Substitutions in a nanobody designed against a HicB-like antitoxin

The starting design is a nanobody that sits against strands and helices of its target, a HicB-like antitoxin domain-containing protein from the Terrabacteria group. Every structure and every effect on binding described here is predicted by computer, not measured.

Target sequence: MKNKYWVVYINEDDSDWVNVTFPDIPGLKSCGVGIDDARKMVKEALEYAISLDFNNCKSIKMSDKSKIIEEYPNGLIEVMEAGV

Starting nanobody: QVQLVESGGGLVQAGDSLRLSCAASGRTPSIFAYAWFRQAPGKEREFVAAIDTSDGSTYYADSVRGRFTISKDNAKNTVNLRMNSLKSEDTAIYYCAAGRSFFEMGSYKESQYNYWGQGTQVTVSS

A model of the two together, with the target as the first chain:
């Protein structure tokens, strides 16, 4: 069964690097070279986290979007589906 | 593309200290994790230490906790491993590794790291 996760993309200063954070998975971080690579890295990172910590990842309740916007006012916010 | 080059290995006596350095080159401003692994003769490569560069969190194998310190020098773009109270059991090739993703529960796993150095030999004599 697949689950949904908040993902926030943040451009690094004057760089083509995109930093990725997962608001509801505090031990997980990623990055990519541009947004397309970053989205690819997000999928890999989520699948890795689920493989290591299946029960916690499957039970995550998504935070309110307004809280995400407040914490990351300059981030691109997406929902990513991952799992089995 | 990231290149990692280790330095600082050598021959020391038990009880001595040694400092390893890992220089990262290439376009890598957003690597989130660096780690040291080591491989003793006839053994599998094992985790030593990792650092999450976004918040400075550090992780250590039980065998080195309290003796080894991993740190990041952002100005020089190097990762250092200070090794104190060295024992003959610490004799190994030490590898620097880096990852574009980091999950703390996987900090000890080789599969978390995308880039690897060639290794530097550390030999601790009795």
């Amino acid at each position: 069964m697949k689950n949904k996760y908040w993902v926030v993309y943040i451009n690094e200063d004057d760089s083509d690097w995109v930093n990725v954070t997962f608001p509801d998975i505090p031990g997980l971080k990623s990055c990519g070279v541009g947004i397309d690579d970053a989205r690819k890295m997000v999928k890999e990172a989520l699948e890795y986290a689920i493989s290591l910590d299946f029960n916690n990842c499957k039970s995550i309740k998504m935070s309110d979007k307004s809280k995400i916007i407040e914490e990351y006012p300059n981030g691109l916010i997406e929902v990513m589906e991952a799992g089995v | 593309q990231v290149q990692l080059v280790e330095s600082g290995g050598g021959l020391v006596q038990a009880g001595d200290s040694l400092r390893l350095s890992c220089a990262a080159s290439g376009r890598t401003p957003s690597i989130f994790a660096y780690a040291w692994f080591r491989q003793a003769p006839g053994k599998e490569r094992e985790f030593v230490a990792a650092i999450d560069t976004s918040d400075g969190s550090t992780y250590y194998a039980d065998s080195v906790r309290g003796r080894f310190t991993i740190s990041k020098d952002n100005a020089k773009n190097t990762v250092n491993l200070r090794m104190n109270s060295l024992k003959s059991e610490d004799t190994a090739i030490y590898y620097c590794a880096a990852g574009r993703s980091f999950f703390e529960m996987g900090s000890y796993k080789e599969s978390q790291y995308n880039y690897w150095g060639q290794g530097t030999q550390v030999t601790v004599s009795s």

Numbering is sequential along each chain, without an antibody scheme. CDR1 lies over target W17, N19 and C31, while CDR2 surrounds target K29. CDR3 pairs its backbone with target G27, K29 and C31 and reaches helical residues from D37 to L52. Each mutant is made from the template, the best nanobody so far.

1. What does F32L/R100Y do? F32 rests on target N19 and K29 through C31, while R100 bonds to the backbone of target C31, touches M41 and forms a salt bridge with D37. The mutant is far less likely to bind, by the model, and cannot be placed reliably. Losing the arginine's charge is one possible cause.

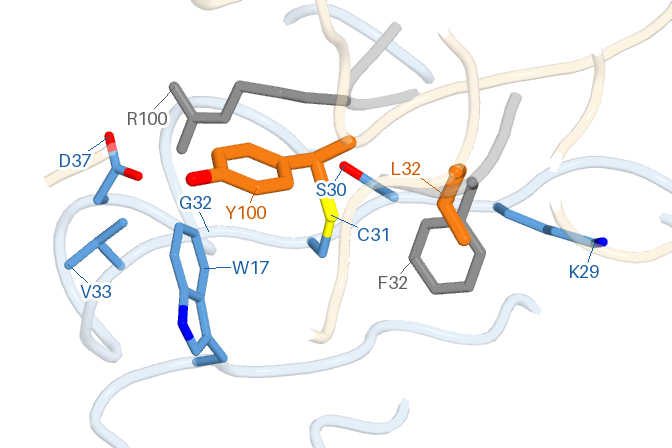
F32L/R100Y near target K29, C31 and D37, with old side chains gray, new ones orange and target residues blue. Only one of the repeated predictions is pictured each time, with dashes for its possible hydrogen bonds; the text goes by what most predictions agree on, which may be fewer bonds.

2. How does S54D/S101W fare? S54 hydrogen-bonds to target K29, and S101 to target S30. The model finds binding less likely. D54 gains a salt bridge to K29 and W101 reaches target A45 and Y48, but other contacts disappear, perhaps because tryptophan is too bulky here.

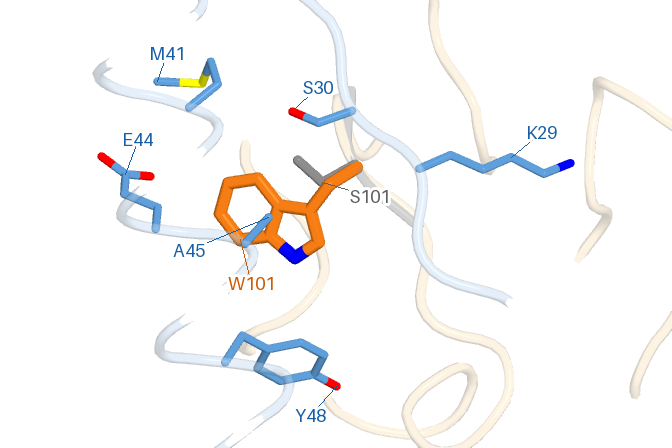
S101W among target S30, A45 and Y48.

3. What about I31L/K109R? I31 has no steady partner, and K109 leans on target L52. Binding becomes more likely in the model, so this is the new template. L31 settles against target N19 and K29 while R109 stays on L52. The leucine's added packing may explain the gain, though neither substitution is tested alone.

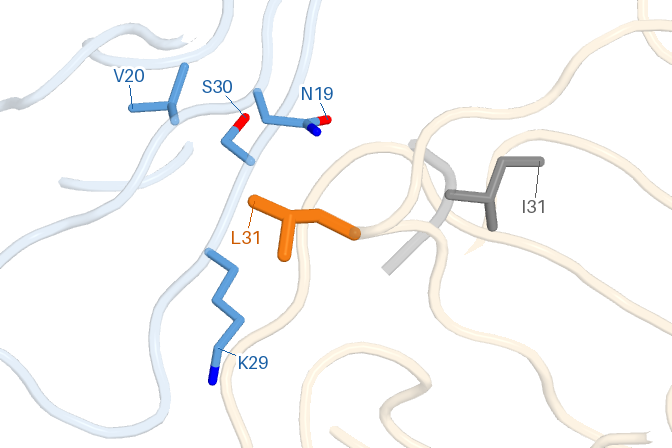
I31L by target N19 and K29, with the old binder laid onto the new pose.

4. What follows from G106M? The glycine only grazes target Y48 and L52. This mutant is predicted to be less likely to bind. Methionine packs against L52, but nanobody F103 and M105 lose touch with target D53, suggesting that the added side chain shifts the loop.

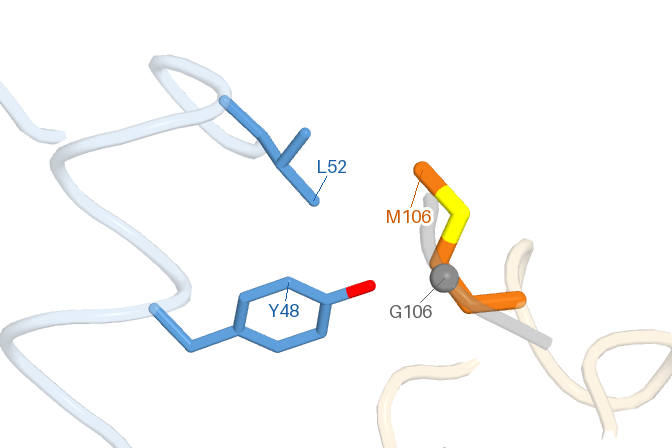
G106M beside target Y48 and L52.

5. What is the effect of F103Y/M105K? F103 nestles among target G27, L28, Y48, A49, L52 and D53, and M105 touches the last two. The model rates the mutant more likely to bind, and it becomes the template. Y103 keeps most of the ring's packing and hydrogen-bonds to D53, while K105 forms a salt bridge with it. Either or both may help by giving this acid a polar partner.

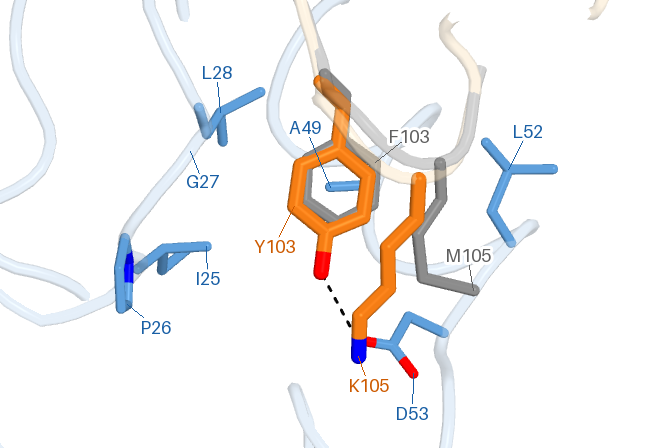
F103Y/M105K with target L28, A49, L52 and D53.

6. Does R27V change anything? In this template R27 just brushes target V33. By the model, binding is about as likely as before, and the template stays. Valine finds no steady contact, and nanobody P29 comes off target C31 and V33. This edge of the interface seems to contribute little.

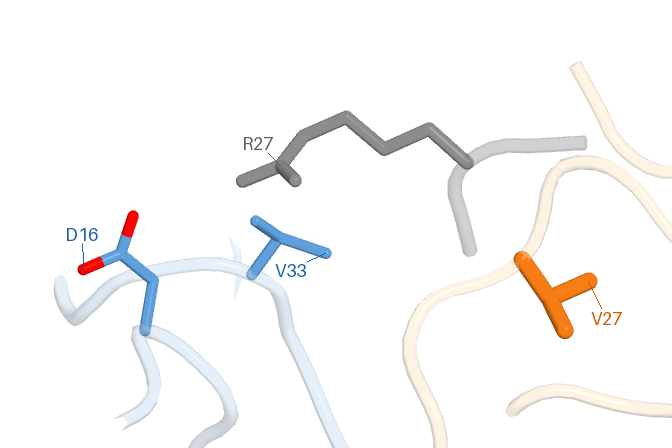
R27V near target D16 and V33.

7. How does T28L/F102G turn out? T28 skims target W17 and V33, and F102 pairs its backbone with that of target K29. The predicted chance of binding falls. L28 remains peripheral and G102 keeps the backbone bond, but nanobody D55 loses its salt bridge to K29. Glycine may leave the loop too flexible.

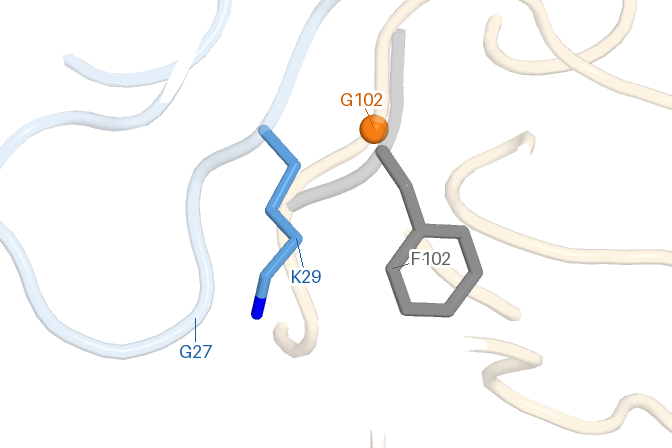
F102G alongside target G27 and K29.

8. And D55L/F102L? D55 pairs with the charge of target K29, and F102 with its backbone. The mutant is less likely to bind, according to the model. The backbone bond survives, but L55 merely rests against the lysine and nanobody S54 loses its hydrogen bond there. The loss of these polar partners is a plausible cause.

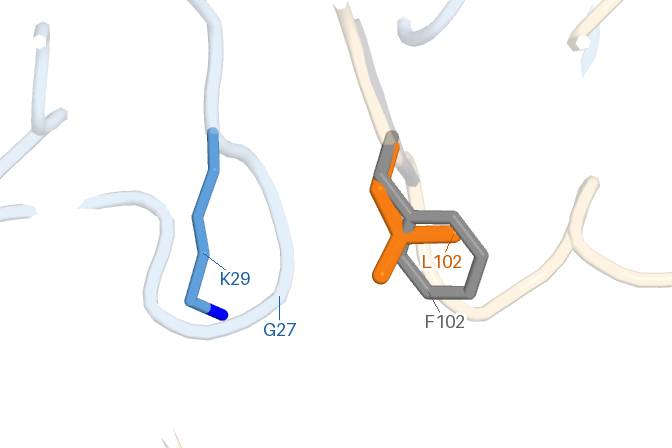
F102L alongside target G27 and K29.

9. What happens with S101I? The serine touches and hydrogen-bonds to target S30. The model makes binding more likely, and this mutant takes over as template. Isoleucine fits against target M41, E44 and A45, while nanobody Q112 replaces S111 in hydrogen-bonding to target Y48. Covering this helix face with a compact hydrophobic group appears to outweigh the serine's bond.

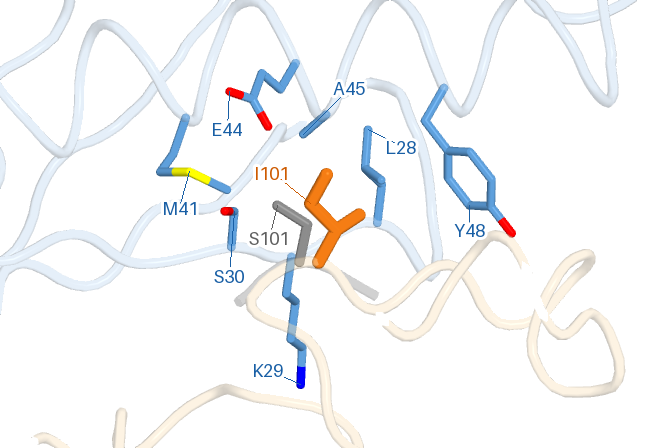
S101I with target S30, M41, E44 and A45.

10. Where does S54N/I101E lead? S54 hydrogen-bonds to target K29, and I101 covers target M41, E44 and A45. Predicted binding becomes far less likely. N54 touches K29 without the bond. E101 hydrogen-bonds to the backbone of A45 but lies close to E44, so repulsion between the acids probably contributes.

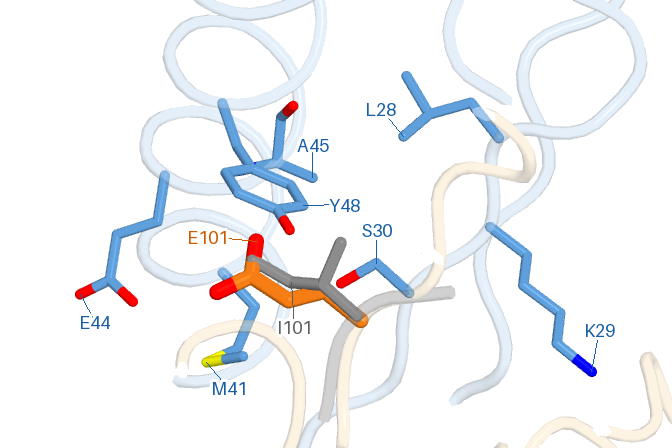
I101E with target S30, E44 and A45.

11. What comes of F32W/F102W? F32 lies on target C31, and F102 bonds to the backbone of target K29. The model judges this pair less likely to bind. W32 meets target W17 instead of C31, and W102 retains the backbone bond. One or both larger rings may fit poorly.

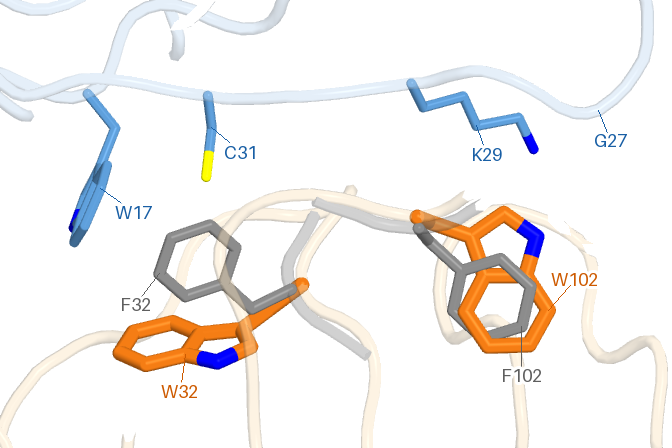
F32W/F102W near target W17, K29 and C31.

12. How does S30H/Q112Y compare? Nanobody S30 hydrogen-bonds to target E12, while Q112 both touches and hydrogen-bonds to target Y48. The modelled likelihood of binding drops sharply. H30 keeps the E12 bond and adds contact with target W17, whereas Y112 touches Y48 without bonding. That loss may matter, but it hardly explains so large a fall.

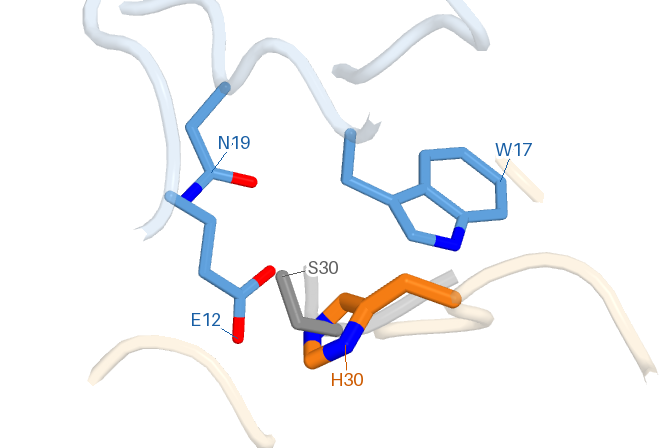
S30H among target E12, W17 and N19.

13. What does T28I do on its own? The threonine makes only glancing contact with target W17. Binding is less likely, by the model. Isoleucine touches W17 just as lightly, so the contacts offer no explanation.

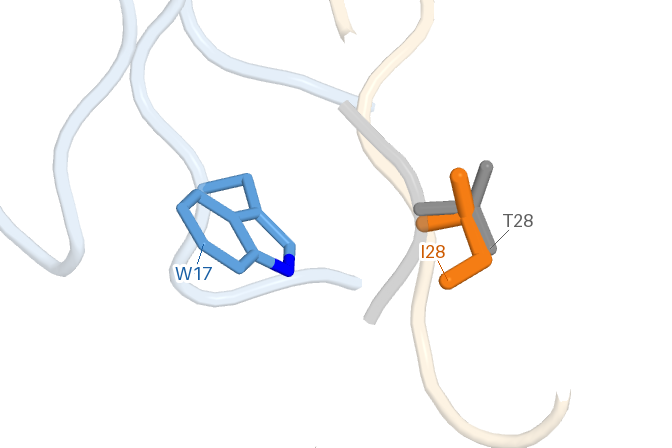
T28I by target W17, with the old binder laid onto the new pose.

14. What about D55S/Q112L? D55 forms a salt bridge with target K29, and Q112 a hydrogen bond with target Y48. The model gives this mutant a lower chance of binding. S55 scarcely reaches K29, and L112 lies against Y48 with no polar group to offer. Either missing interaction could be responsible.

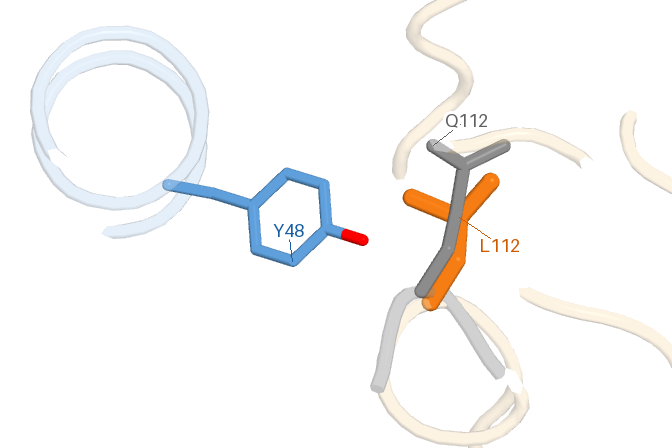
Q112L next to target Y48.

15. What results from R100K/Y103P? R100 engages target S30, D37 and M41, while Y103 fills the site between target L28 and L52 and bonds to D53. The mutant is far less likely to bind in the model, which finds no dependable placement for it. Lysine keeps the charge with less reach, and proline removes the aromatic ring and constrains the backbone, so either could be at fault.

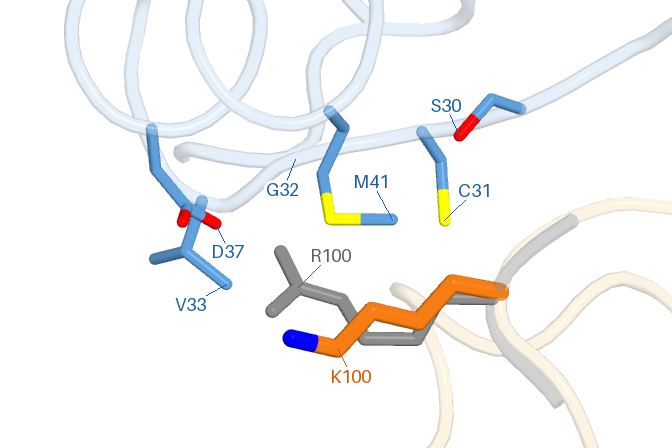
R100K near target S30, D37 and M41, with the mutant laid onto the earlier design's pose.

16. How does T28D/S30R fare? T28 grazes target W17, and nanobody S30 hydrogen-bonds to target E12. The prediction is that binding is less likely. D28 has no steady partner, and R30 stretches over target W17, C31 and V33, packing that may not repay the lost E12 bond.

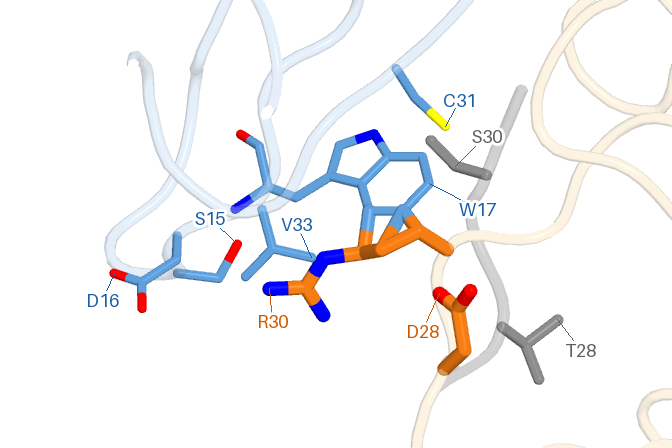
T28D/S30R near target W17, C31 and V33, with the old binder laid onto the new pose.

17. What happens with S30T/R100Y? Nanobody S30 bonds to target E12, and R100 links target S30, D37 and M41. By the model, binding is much less likely, and the complex is too uncertain to read contacts from. Every mutant replacing R100 behaves this way, which points to the arginine, although each carries a second substitution.

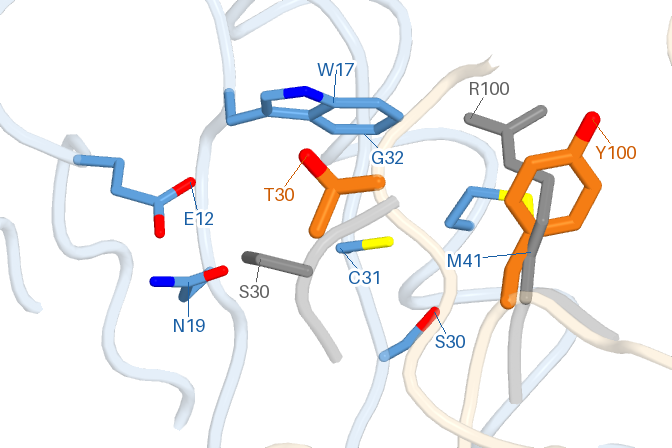
S30T/R100Y near target E12, C31 and M41, with the mutant laid onto the earlier design's pose.

18. What is the effect of Y103W? Y103 contacts target I25, G27, L28, Y48, A49 and L52 and hydrogen-bonds to D53. This mutant comes out less likely to bind in the model. Tryptophan bonds to the backbone of target P26 instead and leaves Y48, while nanobody E104 loses its backbone bond to target G27. The bigger ring seems to displace its neighbours.

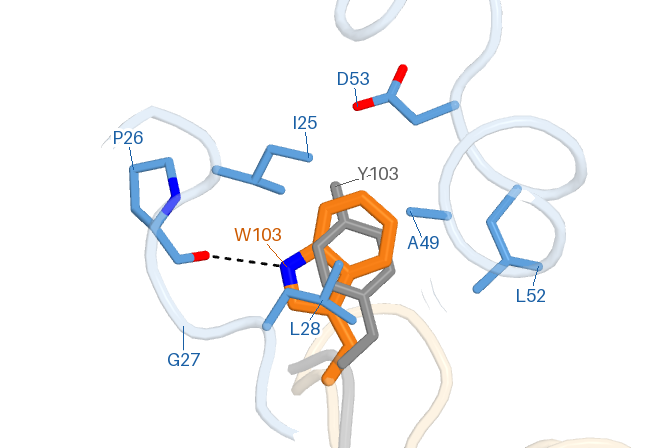
Y103W among target P26, G27, L52 and D53.

The best design overall carries I31L/S101I/F103Y/M105K/K109R. It has a confidently predicted interface and is far more likely to bind than the starting nanobody, by the model.

Final sequence: QVQLVESGGGLVQAGDSLRLSCAASGRTPSLFAYAWFRQAPGKEREFVAAIDTSDGSTYYADSVRGRFTISKDNAKNTVNLRMNSLKSEDTAIYYCAAGRIFYEKGSYRESQYNYWGQGTQVTVSS

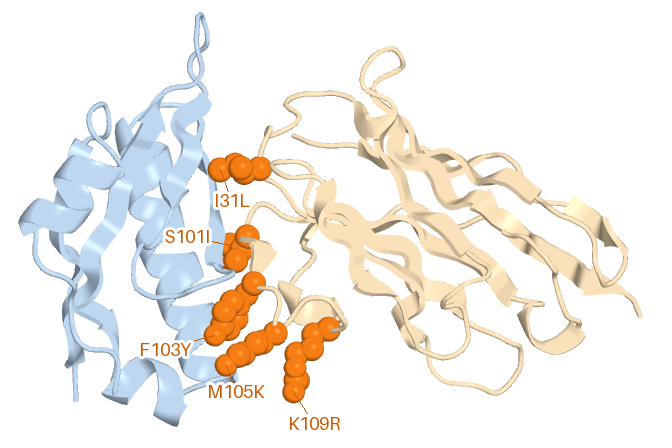
The final complex, with the target pale blue, the nanobody pale orange and side chains that differ from the start as orange spheres.

What does this target want from a binder? The predictions favor a CDR3 that pairs its backbone with target G27 and K29, with arginine at 100 for target D37 and a medium-sized hydrophobic residue at 101 against target M41, E44 and A45. They also favor tyrosine at 103 together with lysine at 105, both meeting target D53. Around this core, the preferred design keeps D52, S54 and D55 about target K29, serine at 30 for target E12, leucine at 31 on target N19, arginine at 109 on target L52 and glutamine at 112 for target Y48. Support for these outer positions comes only from contacts and paired substitutions.

The predictions argue against tryptophan at nanobody position 103, methionine at 106 and isoleucine at 28. Less directly, they discourage replacing R100, F32 or F102, putting an acid or a bulky ring at 101, and giving up the polar partners of target K29 and Y48 for packing alone.